Engineer: An aspartate sits in a loop just beyond a helix at the site on our target, an XRE family transcriptional regulator from Vibrio. The binder is a nanobody, numbered sequentially along its chain.

The target sequence: MSNKMKYDNSTLNKIELMKAIRNKIKEDHLRQREVAEILDIKQPRVSDLIALKHERFSLDILIGYLETFGCVIKFESKELINRKTNLVSTKVLKCKTKYRSLIVN

The starting nanobody: QVQLQESGGGLVQAGGSLRLSCAASGNIGNIRRVGWYRQAPGKERELVASITRSGYTNYADSVKGRFTISRDNAKNTVYLQMNSLKPEDTAVYYCAARERGSGSGNPLSVEAFAYWGQGTQVTVSS

The predicted pose of the binder on its target:
């Protein structure tokens, strides 16, 4: 990249959460149709998630999606020593849910 | 125009088991998710478990390993098998159902569910 992108803290956190969602989809080998059912969204919206179109999602919605996948999200405040400011970051801890289910007939 | 009817609640000793049933009737073709929520006195209504049409499930951390949600598509009924019950599980349990949303909300939030049963009391004695 010829120049570093400058995002505010909220946008950076959204991108991290979207990457976590994308990683969960990959790890669980979920097709986009299956993600759409799990999150109760339409497939084009799943495509937006995978493409990291962060402007189309709120942080609140992304947290909800990760919780639906059974993921634990940690918020940390880090002091920037040279500037005496805090930076809030998010970290997605291990997701516990495997998407296998039983339908009893 | 969907009716949900819960059954299976009651009084049980700690360590015991109960199975709740939620029978759905009416225009159920658009129902995408059915969930169990519970409300203890003085507390907010909270998710216990949910299941989608194809059988994808979610559980509250407090019930994982003890409760199992399942569905019988032929009977349009969702079950909650509750094992190893604790006094902390005492609450009114509500069955809830939702249609597909706009795609902008959390699918597990209470506000996402349009249809609710009247609730069934579960009481776990120590």
């Amino acid at each position: 990249m010829s120049n570093k992108m400058k995002y505010d803290n909220s946008t950076l956190n959204k991108i991290e959460l979207m990457k976590a969602i994308r990683n969960k989809i990959k790890e669980d080998h979920l097709r986009q149709r299956e993600v759409a059912e799990i999150l109760d969204i339409k497939q084009p919206r799943v495509s937006d998630l995978i493409a990291l179109k962060h402007e189309r999602f709120s942080l609140d919605i992304l947290i909800g999606y990760l919780e639906t996948f059974g993921c634990v999200i940690k918020f940390e405040s880090k002091e920037l020593i040279n500037r005496k400011t805090n930076l809030v970051s998010t970290k997605v801890l291990k997701c516990k849910t495997k998407y296998r289910s039983l339908i009893v007939n | 125009q969907v009716q949900l009817q819960e059954s299976g609640g009651g009084l049980v000793q700690a360590g015991g088991s109960l199975r709740l049933s939620c029978a759905a009737s009416g225009n159920i073709g658009n129902i995408r998710r059915v969930g169990w929520y519970r409300q203890a006195p003085g507390k907010e209504r909270e998710l216990v478990a949910s299941i989608t049409r194809s059988g994808y499930t979610n559980y509250a951390d407090s019930v994982k390993g003890r409760f199992t949600i399942s569905r019988d598509n032929a009977k349009n009924t969702v079950y909650l098998q509750m094992n190893s019950l604790k006094p902390e599980d005492t609450a009114v349990y509500y069955c809830a159902a939702r249609e597909r949303g706009s795609g902008s909300g959390n699918p597990l939030s209470v506000e996402a569910f349009a249809y609710w049963g009247q609730g069934t009391q579960v009481t776990v004695s120590s």

Analyst: All structures and binding effects here are computed, and none is measured. Each step changes the best design so far, which we call the reference.

Engineer: The binder's Y56, in CDR2, hydrogen-bonds to the target's E34 and rests against E34, E37, I38 and Y99. Does Y56->S gain or lose affinity?

Analyst: It is predicted to lose a great deal, and the binder has no reliable placement. Serine keeps a hydroxyl but lacks the ring, which probably supplies important packing. Y56 stays.

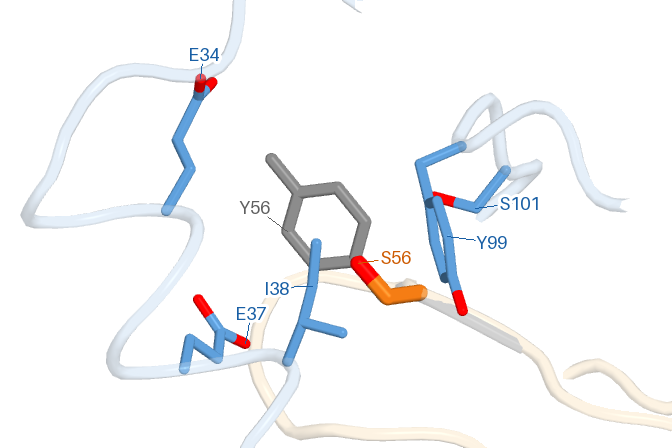
Y56->S overlaid on the reference pose, with the old side chain gray, the new one orange, and target E34, E37, I38 and Y99 blue. Each close-up shows one of several predicted models, with close polar atoms joined by dashes; the description keeps to bonds found in a majority of the models.

Engineer: S54 in CDR2 hydrogen-bonds to target E37 through both backbone and side chain. Is S54->Q a gain-of-binding change?

Analyst: No, predicted binding is about level. Glutamine keeps the backbone bond and leans against E37, so the serine hydroxyl seems dispensable. New polar contacts elsewhere bring no net benefit, and the reference stands.

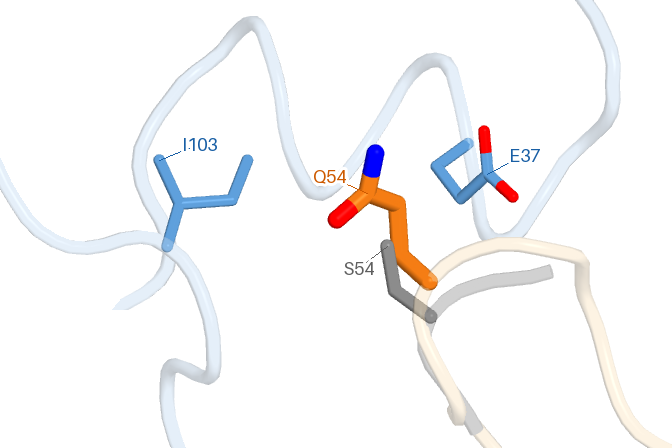
S54->Q beside target E37 and I103.

Engineer: P107 in CDR3 sits against target L39 and T68. Does P107->W undermine what the reference does well?

Analyst: Yes, modelled binding is weaker, with no dependable pose. Proline's compact ring may shape the loop and fit where tryptophan cannot, so we keep it.

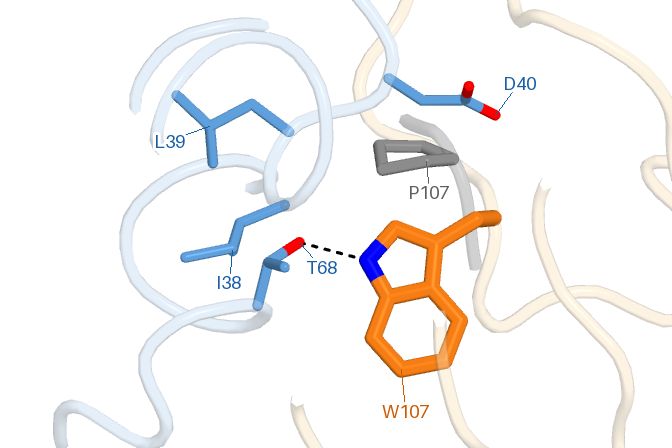
P107->W near target I38, L39, D40 and T68.

Engineer: Now R32->N in CDR1 comes with S54->K. R32 only grazes target D40, while S54 has its bonds to E37. Does the pair make a better binder?

Analyst: Yes, in the prediction, and it becomes the reference. N32 hydrogen-bonds to the target's E37 backbone and to D40, which it also lies against. K54 keeps the backbone bond and rests on E37, though near the like charge of the target's R33. Binder G103 loses its bond to target R45. The shorter asparagine may suit this spot, but neither change can be credited alone.

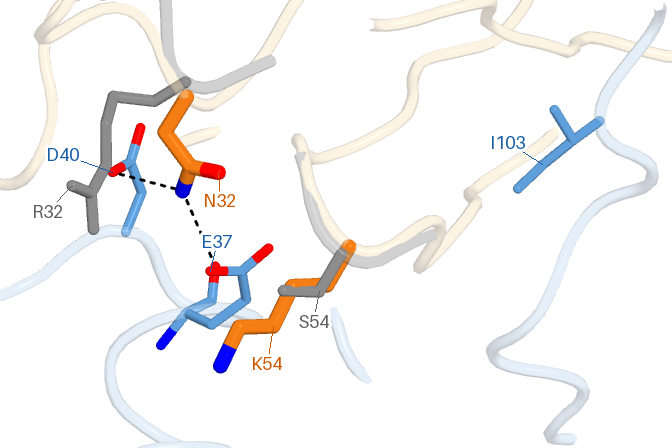
R32->N and S54->K with target E37, D40 and I103.

Engineer: The binder's own R33, in CDR1, hydrogen-bonds to the backbone of target I38. Might R33->E bind more poorly?

Analyst: Yes, far poorer binding is expected, and no convincing pose emerges. Glutamate cannot donate that bond, and the target's nearby E37 and D40 probably repel it. R33 stays.

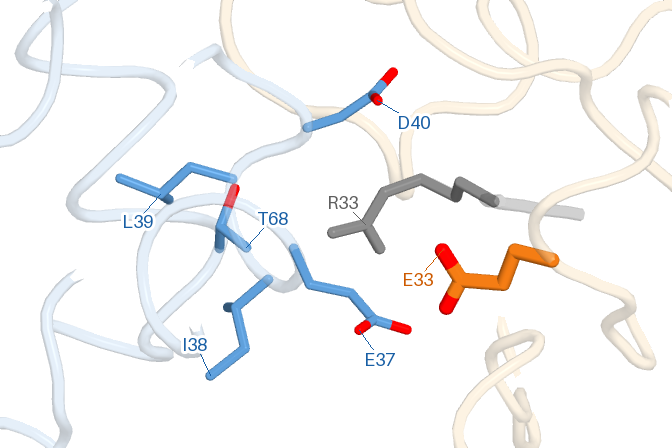
R33->E among target E37, I38, L39 and D40.

Engineer: R98 in CDR3 lies against target D40 in a salt bridge. How does the R98->K variant compare with the reference?

Analyst: It is predicted to bind more tightly and becomes the reference. Lysine keeps those contacts, while binder R33 gains its own salt bridge to D40. Backbone bonds also form from binder G103 to D40 and from binder R71 to target V104. The smaller charged tip may let neighbouring residues gather around the aspartate.

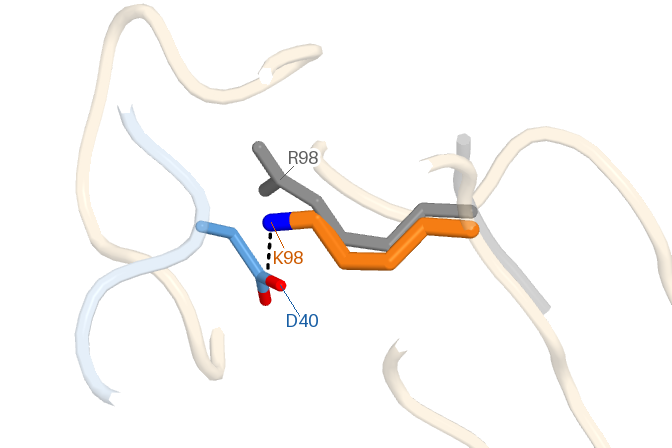
R98->K next to target D40.

Engineer: Y59 in CDR2 just brushes target S101. Does affinity rise or fall with Y59->Q?

Analyst: Neither; computed affinity is about unchanged. Glutamine makes no lasting target contact, suggesting that this position is peripheral. The change is left behind.

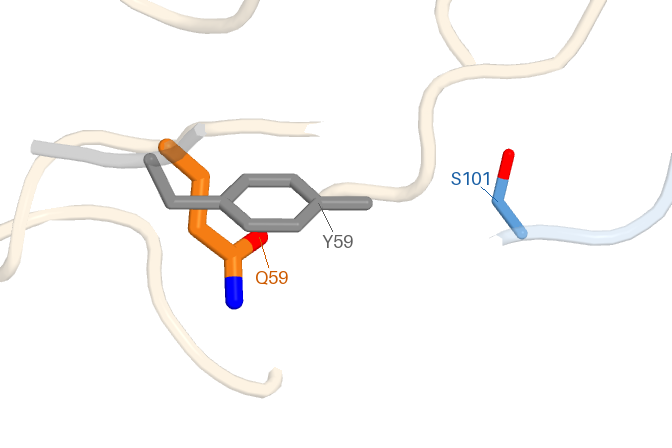
Y59->Q near target S101.

Engineer: T57 in CDR2 bonds to the target's Y99 backbone through both backbone and side chain, and touches S101. Should T57->W count as a gain?

Analyst: No, it is neutral in the prediction. Tryptophan keeps the backbone pairing, spreads along target K98 through S101, and hydrogen-bonds to the R100 backbone. The contacts don't explain why this wider coverage brings nothing. T57 remains.

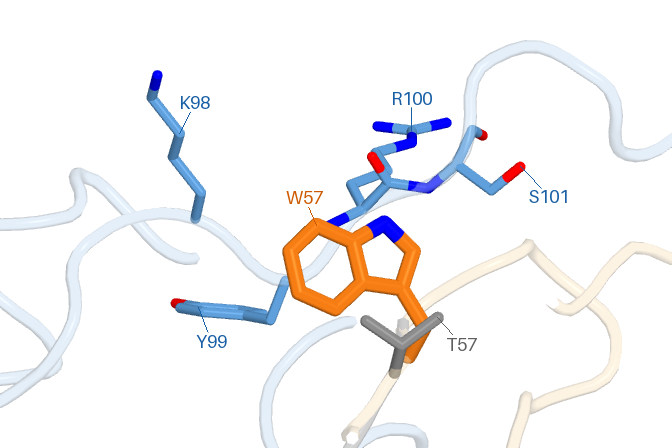
T57->W along target K98, Y99, R100 and S101.

Engineer: T52 in CDR2 touches target E37 and hydrogen-bonds to it. Does T52->R undercut the reference?

Analyst: Yes, predicted binding falls sharply, and the pose is unresolved. Although arginine could in principle pair with E37, it is probably too large for this space. The reference holds.

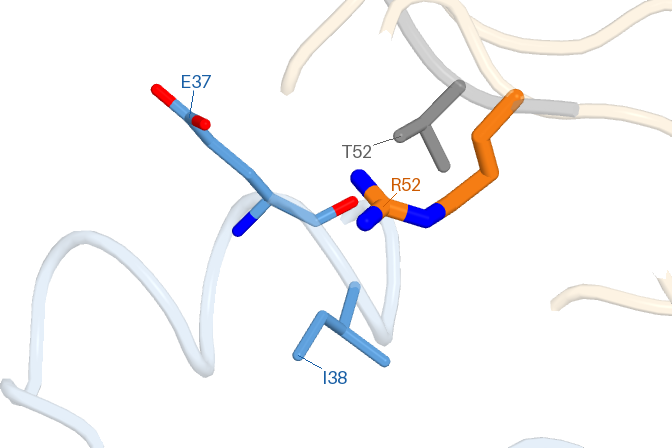
T52->R beside target E37 and I38.

Engineer: N58 in CDR2 hydrogen-bonds to the backbone of target T68. Does N58->D improve the binder?

Analyst: No, it is predicted to be worse. Aspartate trades that bond for a salt bridge to the target's K98, and binder R33 settles against target D40. The amide can donate to a backbone carbonyl, which seems worth more here than the charge pair. We keep N58.

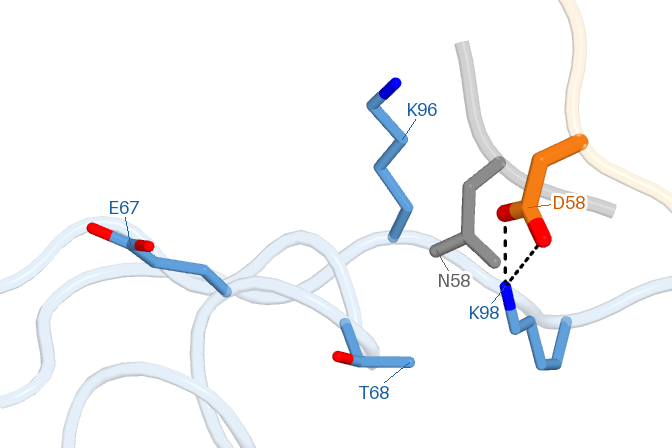
N58->D with target E67, T68, K96 and K98.

Engineer: G55 in CDR2 lightly skims target E37, Y99, R100, S101 and I103. Would you expect poorer binding from G55->S?

Analyst: No, similar binding is expected. Serine has only faint contact with target E37 and L102, and binder R71 loses its backbone bond to target V104. That edge of the interface apparently contributes little. G55 stays.

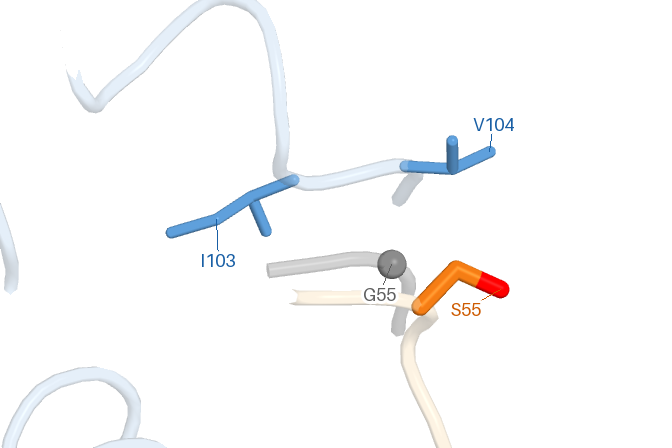
G55->S near target I103 and V104.

Engineer: Back at binder T52, with its packing and hydrogen bond to target E37, describe how T52->I compares.

Analyst: Modelled binding is tighter, making this the new reference. The pose shifts, isoleucine lies against both E37 and I38, and binder R33 closes onto target D40. Hydrogen bonds from binder N32 to D40, K54 to E37 and Y56 to E34 are lost. Isoleucine is branched like threonine but nonpolar, and a snug fit against I38 plausibly outweighs those losses.

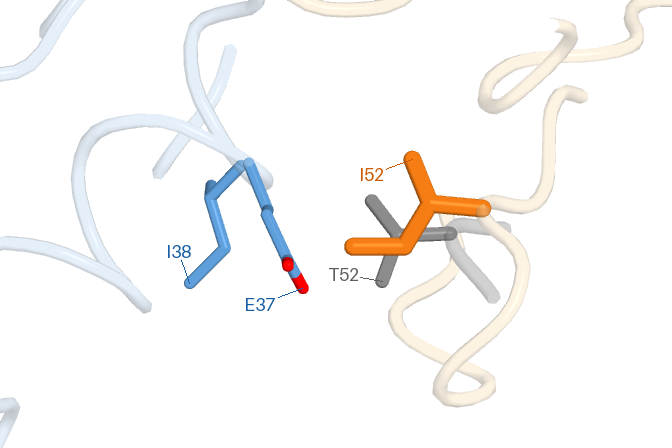
T52->I beside target E37 and I38.

Engineer: G101 in CDR3 has glancing contact with target D40, I41 and K42. Does G101->V gain or lose affinity?

Analyst: It loses predicted affinity. Valine reaches K42, but D40 loses its packing with binder R33 and its backbone bond with binder G103. Glycine's flexibility may let the loop wrap around D40, so it remains.

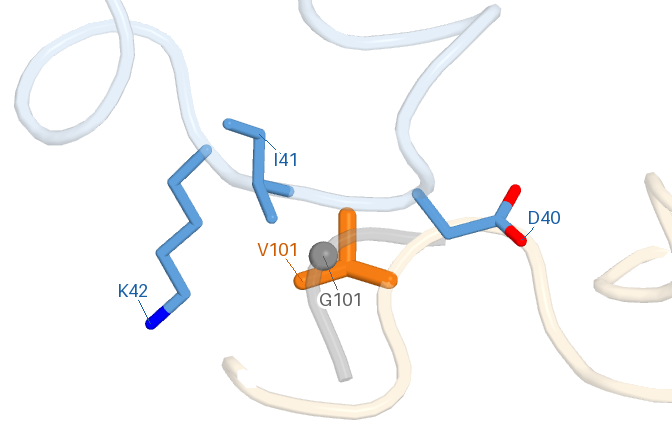
G101->V by target D40, I41 and K42.

Engineer: The binder's K98 rests against target D40 and forms a salt bridge with it. Is K98->G a gain-of-binding change?

Analyst: No, the computed loss is large. Glycine has no stable contact, and the binder shifts. Its R53 and K54 form salt bridges to target E37 and E34, but R33 loses its bond to I38, I52 leaves E37, and S102 loses its backbone bond to D40. The lysine, which we keep, probably anchors the pose.

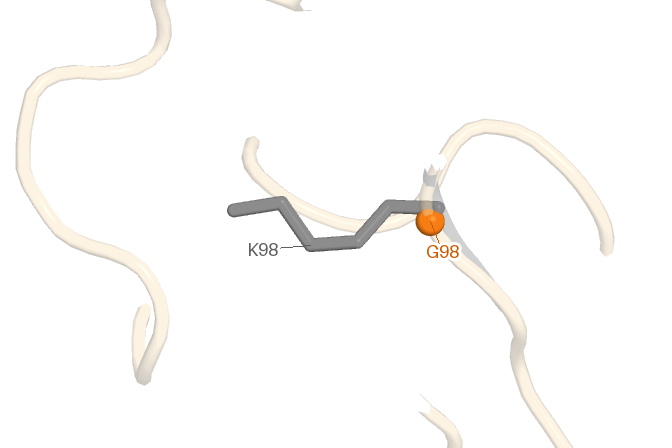
K98->G with the old binder overlaid on the new pose and no target residue close enough to draw.

Engineer: Consider R33->K together with Y56->E. Binder R33 bonds to the target's I38 backbone and lies in a salt bridge with D40, while Y56 now touches target I38 and L102. Does the pair undermine the reference?

Analyst: Yes, severely in the prediction, leaving no trustworthy pose. Lysine may not span both of arginine's partners, and glutamate puts a charge beside nonpolar side chains. Either or both could be responsible, and neither is kept.

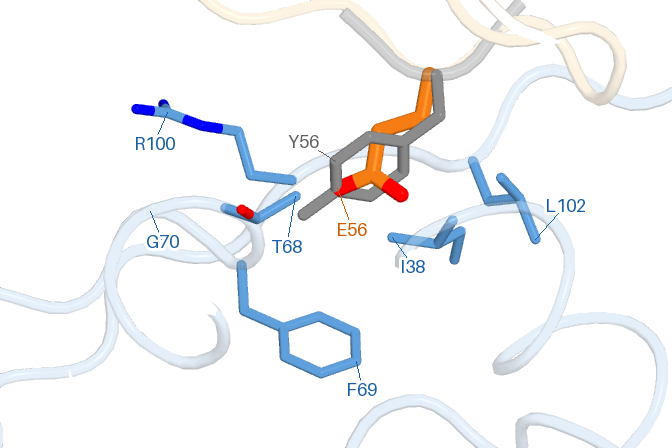
Y56->E overlaid on the reference pose, near target I38, T68, F69 and L102.

Engineer: With binder Y56 still against target I38 and L102, does Y56->F make a better binder?

Analyst: No, predicted binding is much the same. Phenylalanine nestles against target I38, T68 and F69. Taken with the serine result, this suggests that the ring matters and the hydroxyl is optional in this pose. The reference keeps tyrosine.

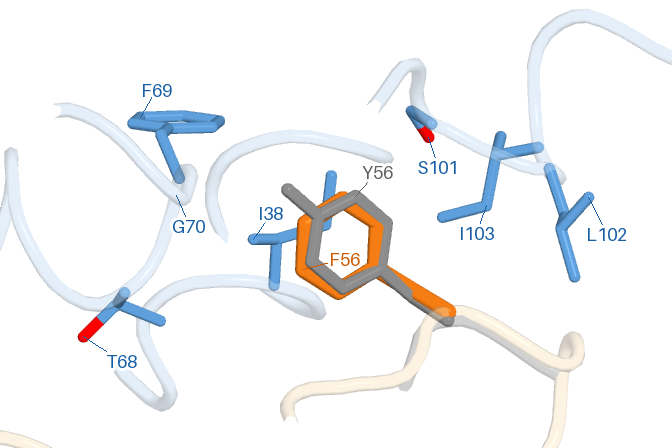
Y56->F among target I38, T68, F69 and L102.

Engineer: R33->Y comes with S102->H in CDR3. Binder R33 holds the target's I38 backbone and D40, and S102 pairs backbone to backbone with D40. Might this variant bind more poorly?

Analyst: Yes, much poorer binding is expected. In a shifted pose, Y33 still bonds to I38 and meets target T68, but the salt bridge is gone and H102 hardly reaches D40. Binder N32 and I52 lose contacts with E37, as N58 does with T68. A loosened hold on D40 is a likely cause, though the two changes cannot be separated. Both are dropped.

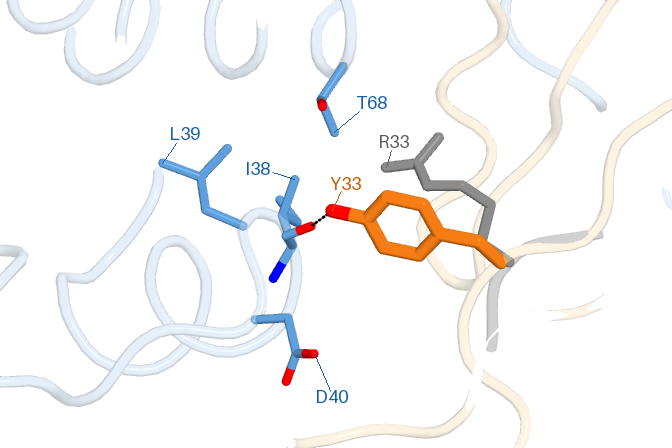
R33->Y with the old binder overlaid on the new pose, near target I38, L39, D40 and T68.

Engineer: Returning to binder K98 and its salt bridge to target D40, how does K98->Y bind compared with the reference?

Analyst: Far more weakly, as modelled. Tyrosine only grazes D40, the pose moves, and binder R33 loses its salt bridge too. Rearranged bonds from the CDR3 backbone to D40 don't compensate. Like glycine, tyrosine lacks the positive charge this position seems to need. Lysine stays.

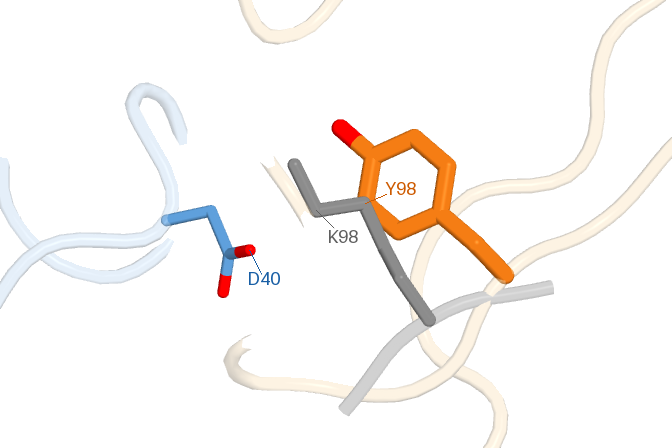
K98->Y next to target D40.

Engineer: Binder I52 lies against target E37 and I38. Tell me whether I52->F gains or loses affinity.

Analyst: It is predicted to lose heavily. Phenylalanine touches the same residues, but the binder shifts. Its Y56 moves to target D28 and T97, R33 lets go of D40, and N58 loses its bond to T68. As with arginine, the side chain is probably too bulky, so I52 stays.

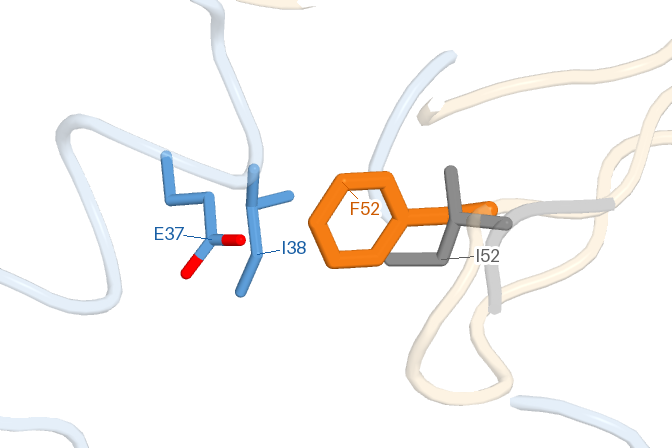
I52->F with the old binder overlaid on the new pose, beside target E37 and I38.

Engineer: Which design comes out best overall?

Analyst: The one carrying R32->N, T52->I, S54->K and R98->K. It is predicted to bind far better than the start, with moderate confidence in its interface.

Its sequence: QVQLQESGGGLVQAGGSLRLSCAASGNIGNINRVGWYRQAPGKERELVASIIRKGYTNYADSVKGRFTISRDNAKNTVYLQMNSLKPEDTAVYYCAAKERGSGSGNPLSVEAFAYWGQGTQVTVSS

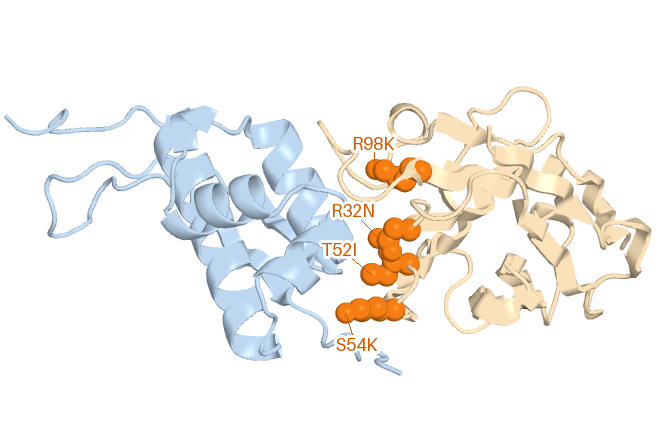
The whole final complex, with the target pale blue, the binder pale orange, and side chains that differ from the start as orange spheres.

Engineer: What does this target want from a binder?

Analyst: The predictions favor surrounding the target's D40 with positive charge from binder R33 and K98, plus backbone bonds from S102 and G103. At the target's E37 and I38, they favor a modest, branched, nonpolar side chain at binder position 52, with an aromatic ring at 56 also covering I38. Binder N32, R33 and N58 hydrogen-bond to the target's backbone, while P107 and L108 cover the helix around its T68.

Binder positions 54, 55, 57 and 59 tolerate the changes tried. The predictions argue against bulk at 52 or 107, valine in place of glycine at 101, acidic side chains at 33 or 58, and losing the ring at 56 or the charge at 98. Contacts gained elsewhere do not appear to repay a weaker hold on the target's D40.